Engineer: What is the target, and where is the site?

Analyst: It is a hemerythrin domain-containing protein from Sphingomonas, and the site is mostly helical. Structures and outcomes here are all computed, with no experimental confirmation.

Engineer: The target sequence is MRIDRKMLGDQHGALEESARALGVVVDAPAPDLEALAKAKWQLGYRLAIHLAHEDQHVYPALKAHPNSRVAHLAGLFEREMGDRDQRFRDYLAIWSSNRVVAEWPAFVKETRLLLAALAQRIKLEEQELYPLIGQDTGR

The starting binder, a nanobody, is QVQLVESGGGLVQAGGSLRLSCAASGIDLSDAVVAWYRQDPGKQRALVARINYLGGTNYDDSVKGRFTISRDNAKNTVHLQMNSLKPEDTAVYYCNARELARGTTYWGQGTQVTVSS

Structure prediction before any mutation:
């Protein structure tokens, strides 16, 4: 299956938009639970689609690449990114609405750390993973 | 336990050549972005040349055509061939490696290059 690099870039753009929206909500002096629920849901939805696309299409295609260097690097990248995916899922499970209200400053801190980690992941994928998609087999 | 060890520096007359080597242990340089930086007294380290894990290279404009970065994966070593050296190339040169995906960076101890007129 062909990997659509433009679609991956569009998904990254959507993730960055959602991350910024959540950042605005947590920068507010007090919780706005409606705005927070919307921003968290949108980020979670877009992230789930993106991660599933990478797991189902990007990594399998790159790991089956006839150039053994491409396949090796894709496998190494996949291993390192798996732990980061679990941090996001854990974050969503830990921060219920009741806990967010009770512990707003701690929630803000954890959200800022998560958003920074997501920004780093996007950067690493664009700089290190996605260039593998265009690699010719004659190399 | 990762170590980067530079060698090959020294004193050379203008117009001459030097070949710097960066030998690594504890890290596989084939899975890293490796770069040479230079440092002038009182200044921040500046990029001279970089080679990525796919073999793509980048050079500072001041060294294009004179310096060549290369990788020998069998020896886990990266080299900087420095030709047509000028007195302004005088600096301490550092090897830097950044692990793919993890992003951890490592620095060598540096090697002095001195170019006399």
């Amino acid at each position: 299956m062909r990997i659509d690099r433009k679609m991956l870039g569009d998904q990254h753009g959507a993730l960055e938009e959602s991350a910024r929206a959540l950042g605005v909500v947590v920068d507010a002096p007090a919780p706005d639970l409606e705005a927070l629920a919307k921003a968290k849901w949108q980020l979670g939805y877009r992230l789930a689609i993106h991660l599933a696309h990478e797991d189902q299409h990007v990594y399998p295609a790159l790991k089956a690449h006839p150039n053994s260097r491409v396949a090796h690097l894709a496998g190494l990248f996949e291993r390192e990114m798996g732990d980061r995916d679990q941090r996001f899922r854990d974050y969503l499970a830990i921060w219920s609405s009741n806990r967010v209200v009770a512990e707003w400053p701690a929630f803000v801190k954890e959200t800022r750390l998560l958003l920074a980690a997501l920004a780093q992941r996007i950067k690493l994928e664009e700089q290190e993973l996605y260039p593998l998609i265009g690699q010719d087999t004659g190399r | 336990q990762v170590q980067l060890v530079e060698s090959g520096g020294g004193l050379v007359q203008a117009g001459g050549s030097l070949r710097l080597s960066c030998a690594a242990s504890g890290i596989d340089l084939s899975d890293a972005v490796v770069a040479w930086y230079r440092q002038d007294p009182g200044k921040q380290r500046a990029l001279v040349a970089r080679i990525n894990y796919l073999g793509g290279t980048n050079y500072d404009d001041s060294v294009k055509g004179r310096f060549t970065i290369s990788r020998d994966n069998a020896k886990n070593t990266v080299h900087l061939q420095m030709n047509s050296l000028k007195p302004e190339d005088t600096a301490v040169y550092y090897c830097n490696a950044r692990e793919l995906a993890r992003g951890t960076t490592y620095w060598g101890q540096g090697t002095q290059v001195t170019v006399s007129s």

Numbering runs sequentially along each chain. Binder Tyr53, in CDR2, touches target Leu73 and Glu128 and hydrogen-bonds to the backbone of Gln127 and Glu128. Is Y53W worth synthesizing for tighter binding?

Analyst: No, it is predicted to bind worse, with no reliable placement. Losing the hydroxyl may cost those backbone bonds.

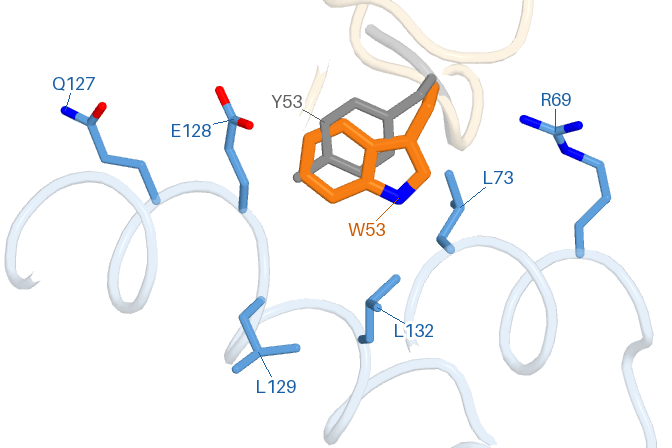
Y53W near target Leu73, Gln127 and Glu128, with the old side chain gray, the new one orange and target residues blue. In every panel, a dashed line is a polar contact in that particular model; only those that persist from model to model count as bonds in the text.

Engineer: In CDR1, Asp31 forms a salt bridge with target Arg69, hydrogen-bonds to His72 and touches Leu76. Is D31E deleterious?

Analyst: Yes, predicted binding weakens and the pose is uncertain. The charge is unchanged, so the extra length may be the problem.

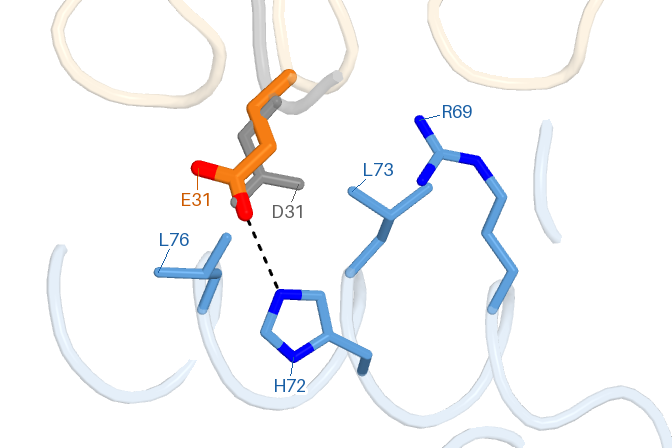
D31E near target Arg69, His72 and Leu76.

Engineer: Back at Tyr53, against target Leu73, Gln127 and Glu128, how does Y53K affect predicted affinity?

Analyst: It falls, and no dependable pose emerges. Flexible lysine may be a poor substitute for a flat ring against Leu73.

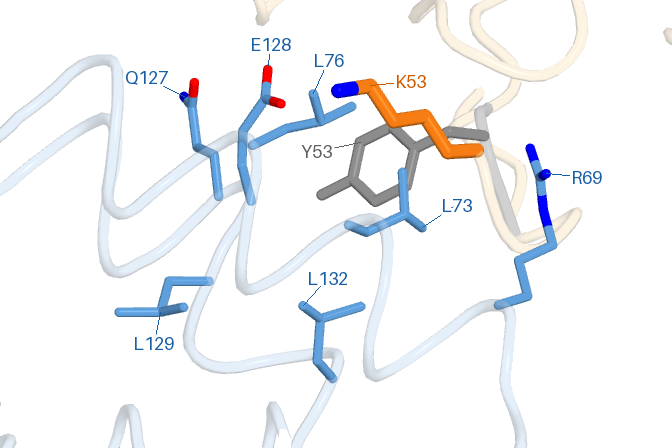
Y53K near target Leu73, Gln127 and Glu128.

Engineer: Leu54 in CDR2 touches target Leu132. Ala101 in CDR3 touches Phe77 and Glu80, and its backbone bonds to Arg84 and Glu128. Is L54I with A101L worth making?

Analyst: No, the pair is predicted to bind worse. The placement is unreliable, and neither change can be blamed individually.

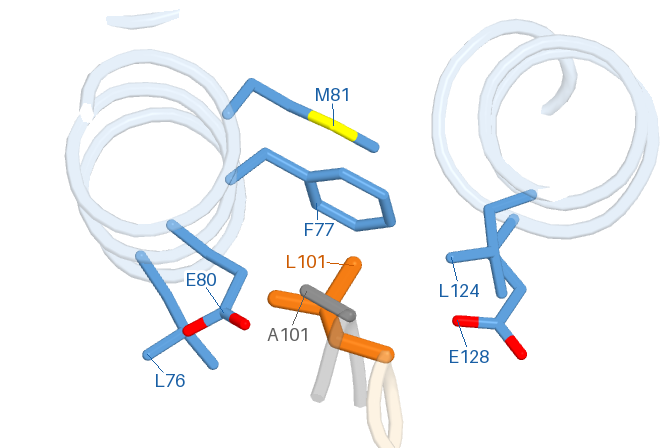
A101L near target Phe77, Glu80 and Met81.

Engineer: Tyr53 meets target Leu73 and Glu128, while Arg102 in CDR3 lies against Glu80 in a salt bridge. Is Y53I with R102P deleterious?

Analyst: Yes, the pair is predicted to be, and the pose is unresolved. Losing the ring, losing the charge or constraining the loop could each contribute.

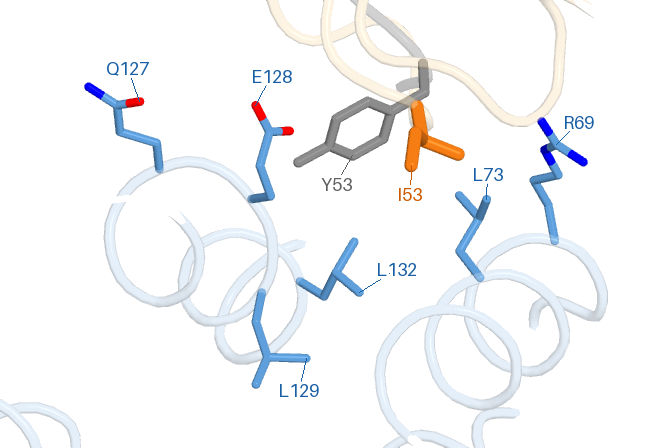
Y53I near target Leu73, Gln127 and Glu128.

Engineer: Arg98 in CDR3 forms a salt bridge with target Glu128. Describe predicted affinity after R98F.

Analyst: It falls, without a trustworthy pose. Phenylalanine cannot pair with a carboxylate, which is the likely cost.

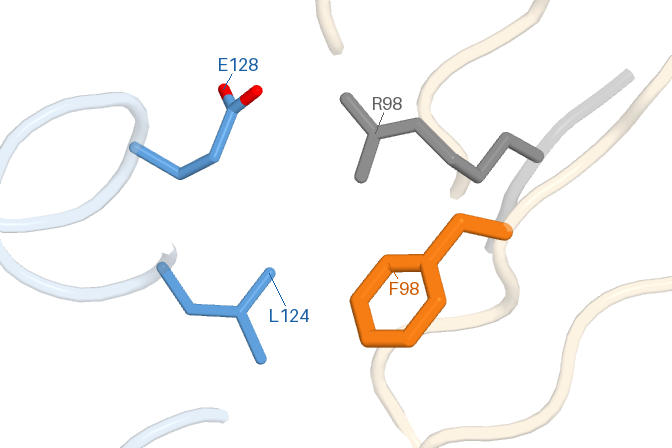
R98F near target Leu124 and Glu128.

Engineer: Ala101 sits against target Phe77 and Glu80. Does A101Y alone merit synthesis?

Analyst: No, weaker binding is expected, and the geometry is uncertain. Leucine here also came with a decline, so space may be tight. The starting design remains the incumbent.

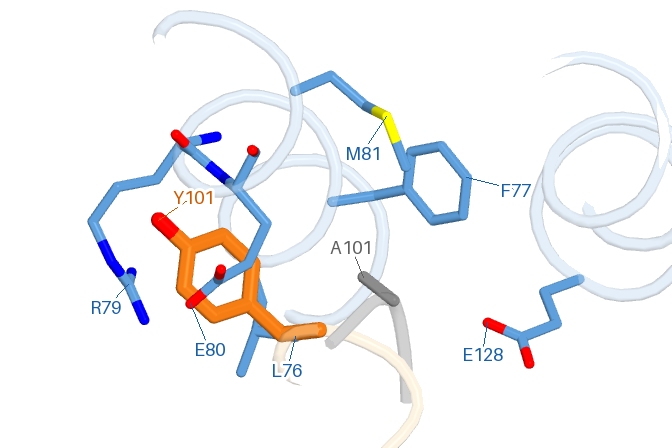
A101Y laid onto the earlier design's pose, near target Phe77, Glu80 and Met81.

Engineer: Ser30 in CDR1 hydrogen-bonds through its backbone to target Arg69. Is S30E deleterious?

Analyst: No, it is predicted to be advantageous. Glu30 keeps that bond, rests against Arg69 and adds a salt bridge to it, which plausibly explains the gain. This candidate becomes the incumbent.

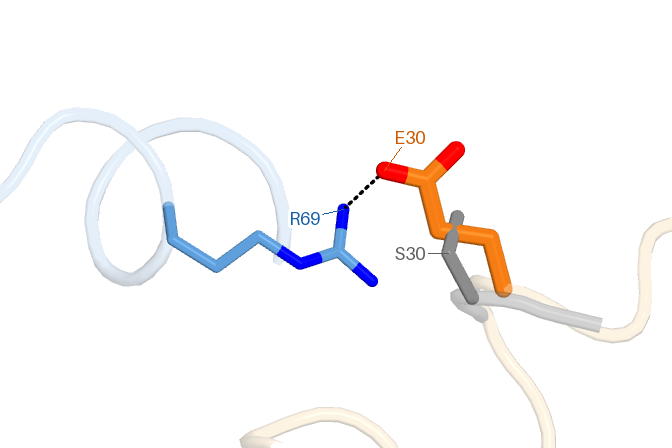
S30E beside target Arg69.

Engineer: Arg102 still pairs with target Glu80, and its backbone now bonds to Arg84. What does R102Q do to predicted affinity?

Analyst: It falls. Gln102 makes only a hydrogen bond to Glu80, apparently too little to replace the charge pairing and other contacts.

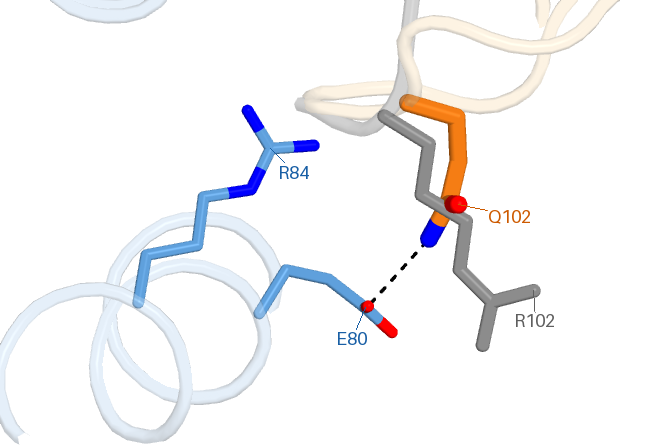
R102Q near target Glu80 and Arg84.

Engineer: At that same arginine, facing target Glu80 and Arg84, is R102Y worth synthesizing?

Analyst: No, it is predicted to bind far worse, with no settled pose. Every replacement tried here removes the positive charge, suggesting that Glu80 needs it. Arg102 stays.

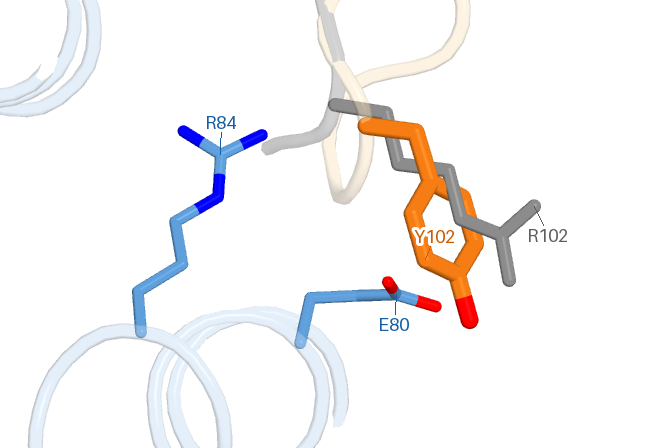
R102Y laid onto the earlier design's pose, near target Glu80 and Arg84.

Engineer: Leu100 in CDR3 touches target Leu73, Leu76 and Glu128. Is L100F deleterious?

Analyst: No, the predicted advantage is large. Phe100 keeps Leu73 and Glu128 and trades Leu76 for Phe77, so its ring probably fills this hydrophobic patch better. The gain comes even though binder Tyr53 loses its contacts with Glu128 and Leu54 leaves Leu132. This is the new incumbent.

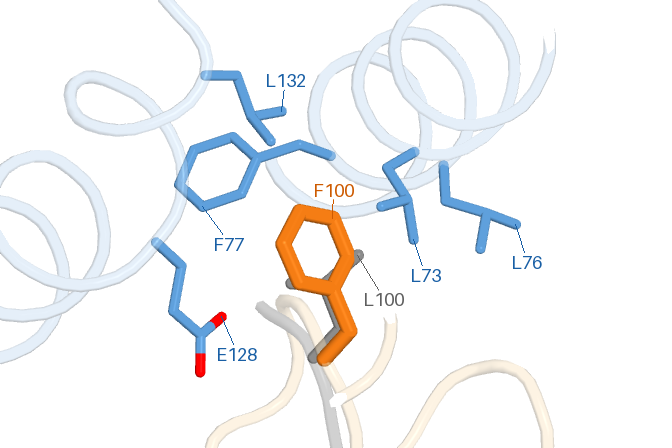
L100F near target Leu73, Leu76, Phe77 and Glu128.

Engineer: With Phe100 against target Leu73, Phe77 and Glu128, describe predicted affinity after F100I.

Analyst: It falls sharply. Yet Ile100 touches all of those plus Leu76, binder Asp31 gains Leu73, and the backbone of binder Ala101 bonds to Arg84. The contacts do not explain the loss, though a broad ring may fit better than either aliphatic side chain.

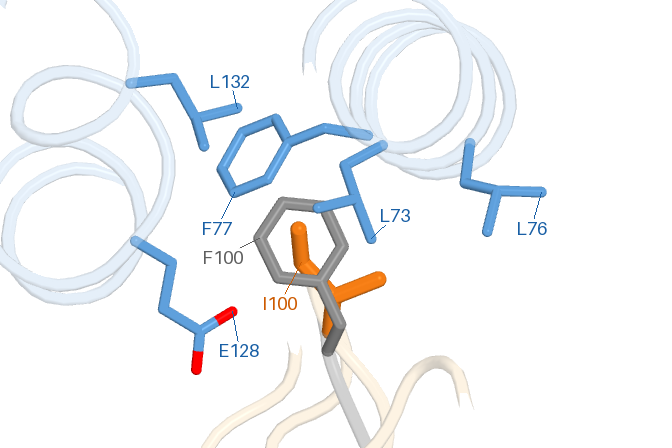
F100I near target Leu73, Leu76, Phe77 and Glu128.

Engineer: Tyr53 now touches target Leu73 and bonds through its backbone to Arg69, while Phe100 meets Leu73, Phe77 and Glu128. Is Y53W with F100P worth making?

Analyst: No, it is expected to bind far worse, and its placement is unreliable. Proline removes the ring's reach and restricts CDR3, but the two effects are not separated.

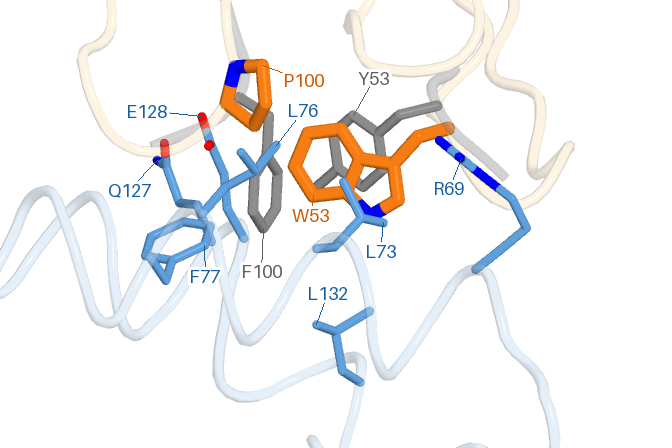
F100P and Y53W near target Arg69, Leu73, Phe77 and Glu128.

Engineer: Leu54 now contacts target Leu73 and Gln135. Is L54E deleterious?

Analyst: Yes, according to the prediction. Glu54 hydrogen-bonds to Gln135 but loses Leu73, suggesting that the hydrophobic contact is worth more. Leu54 stays.

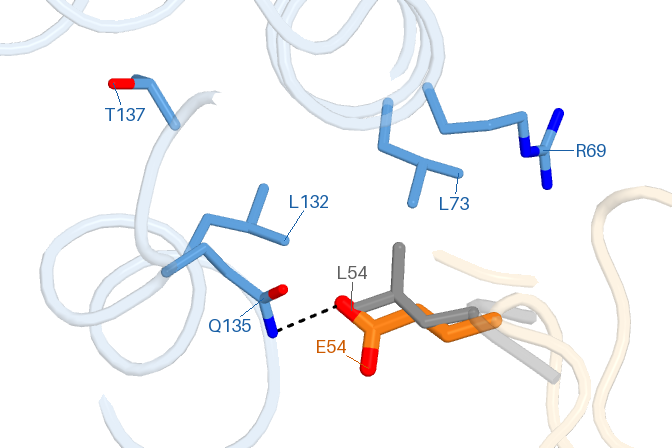
L54E near target Leu73, Leu132 and Gln135.

Engineer: Asn52 in CDR2 has no consistent target contact, and Tyr53 meets target Arg69 and Leu73. How does N52D with Y53W affect predicted affinity?

Analyst: It rises. Trp53 keeps the backbone bond to Arg69 and the Leu73 contact, and also reaches Glu128. Asp52 still has no regular partner. Tyr53 had already lost its bonds to the target backbone, so replacing it may now cost less than in the starting design. Neither change is isolated in this background, and both enter the incumbent.

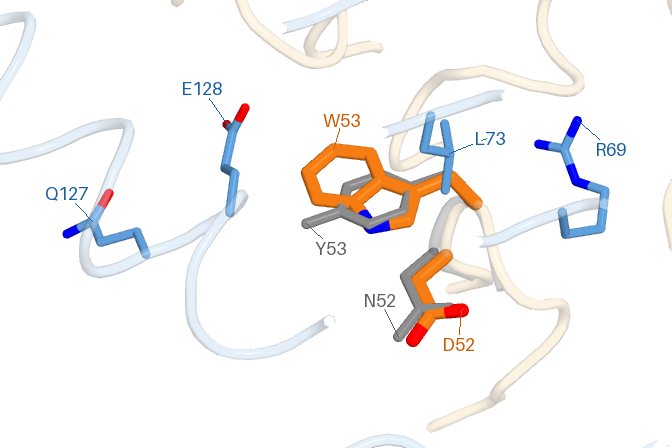
Y53W and N52D, with target Arg69, Leu73, Gln127 and Glu128.

Engineer: Gly103 in CDR3 only grazes target Gln120 and Leu124. Is G103F worth synthesizing?

Analyst: No, it is predicted to bind worse, although Phe103 lies against Gln120, Lys123 and Leu124. Those contacts do not account for the decline; the loop may need glycine's flexibility.

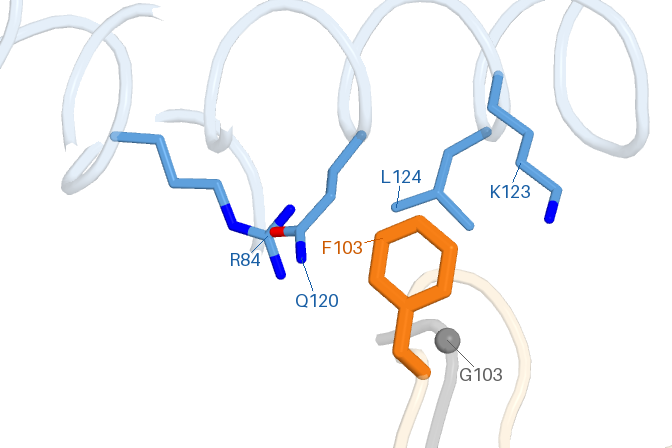
G103F near target Gln120, Lys123 and Leu124.

Engineer: Asn58 in CDR2 makes no lasting target contact. Is N58K deleterious?

Analyst: No, it is predicted to be about neutral, probably because Lys58 also stays off the target. The incumbent is unchanged.

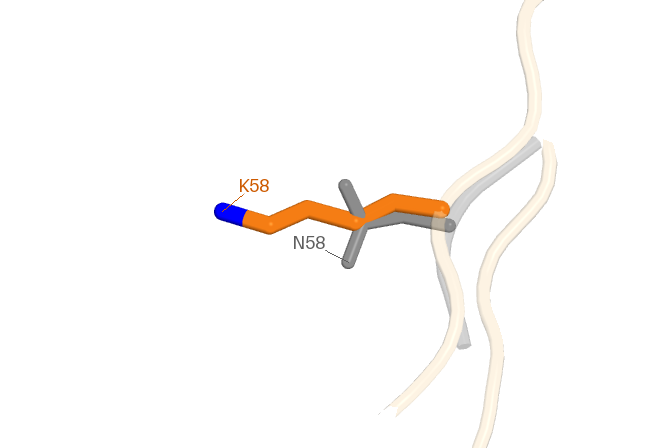
N58K, with no target residue close enough to draw.

Engineer: Neither Ala32 in CDR1 nor Asn58 consistently touches the target. Describe predicted affinity after A32S with N58K.

Analyst: It holds roughly steady. Neither new side chain finds a stable partner, which likely explains why, and neither is kept.

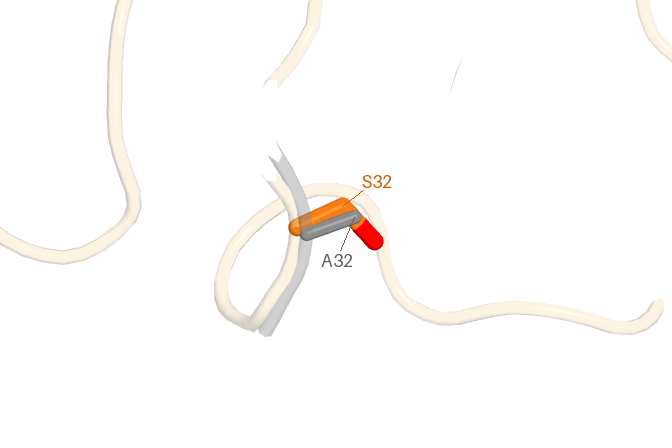
A32S, with no target residue close enough to draw.

Engineer: Which design is best overall?

Analyst: The one carrying S30E, N52D, Y53W and L100F. It is predicted to bind far better than the start, with a confidently modelled interface. Its sequence is QVQLVESGGGLVQAGGSLRLSCAASGIDLEDAVVAWYRQDPGKQRALVARIDWLGGTNYDDSVKGRFTISRDNAKNTVHLQMNSLKPEDTAVYYCNAREFARGTTYWGQGTQVTVSS

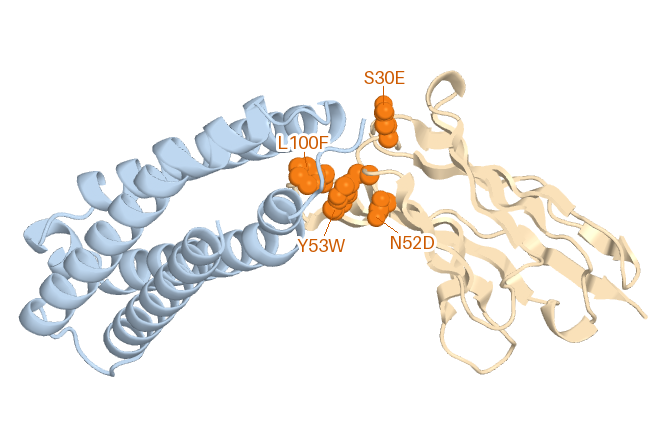
The final complex, target pale blue and binder pale orange, with side chains that differ from the start as orange spheres.

Engineer: What does this target want from a binder?

Analyst: The predictions favor a hydrophobic center flanked by complementary charges. Binder Phe100 covers target Leu73, Leu76 and Phe77, while Trp53 and Leu54 also contact Leu73. Position 53 appears to suit an aromatic ring, with tryptophan favored only alongside Asp52 in the improved background.

Around that center, the predictions favor acidic Glu30 and Asp31 facing target Arg69, Arg98 facing target Glu128, and Arg102 facing target Glu80. They disfavor removing either binder arginine, lengthening Asp31, making position 54 acidic, replacing Phe100 with an aliphatic residue, or adding bulk at Ala101 or Gly103. The changes tried at binder positions 32 and 58 make little predicted difference.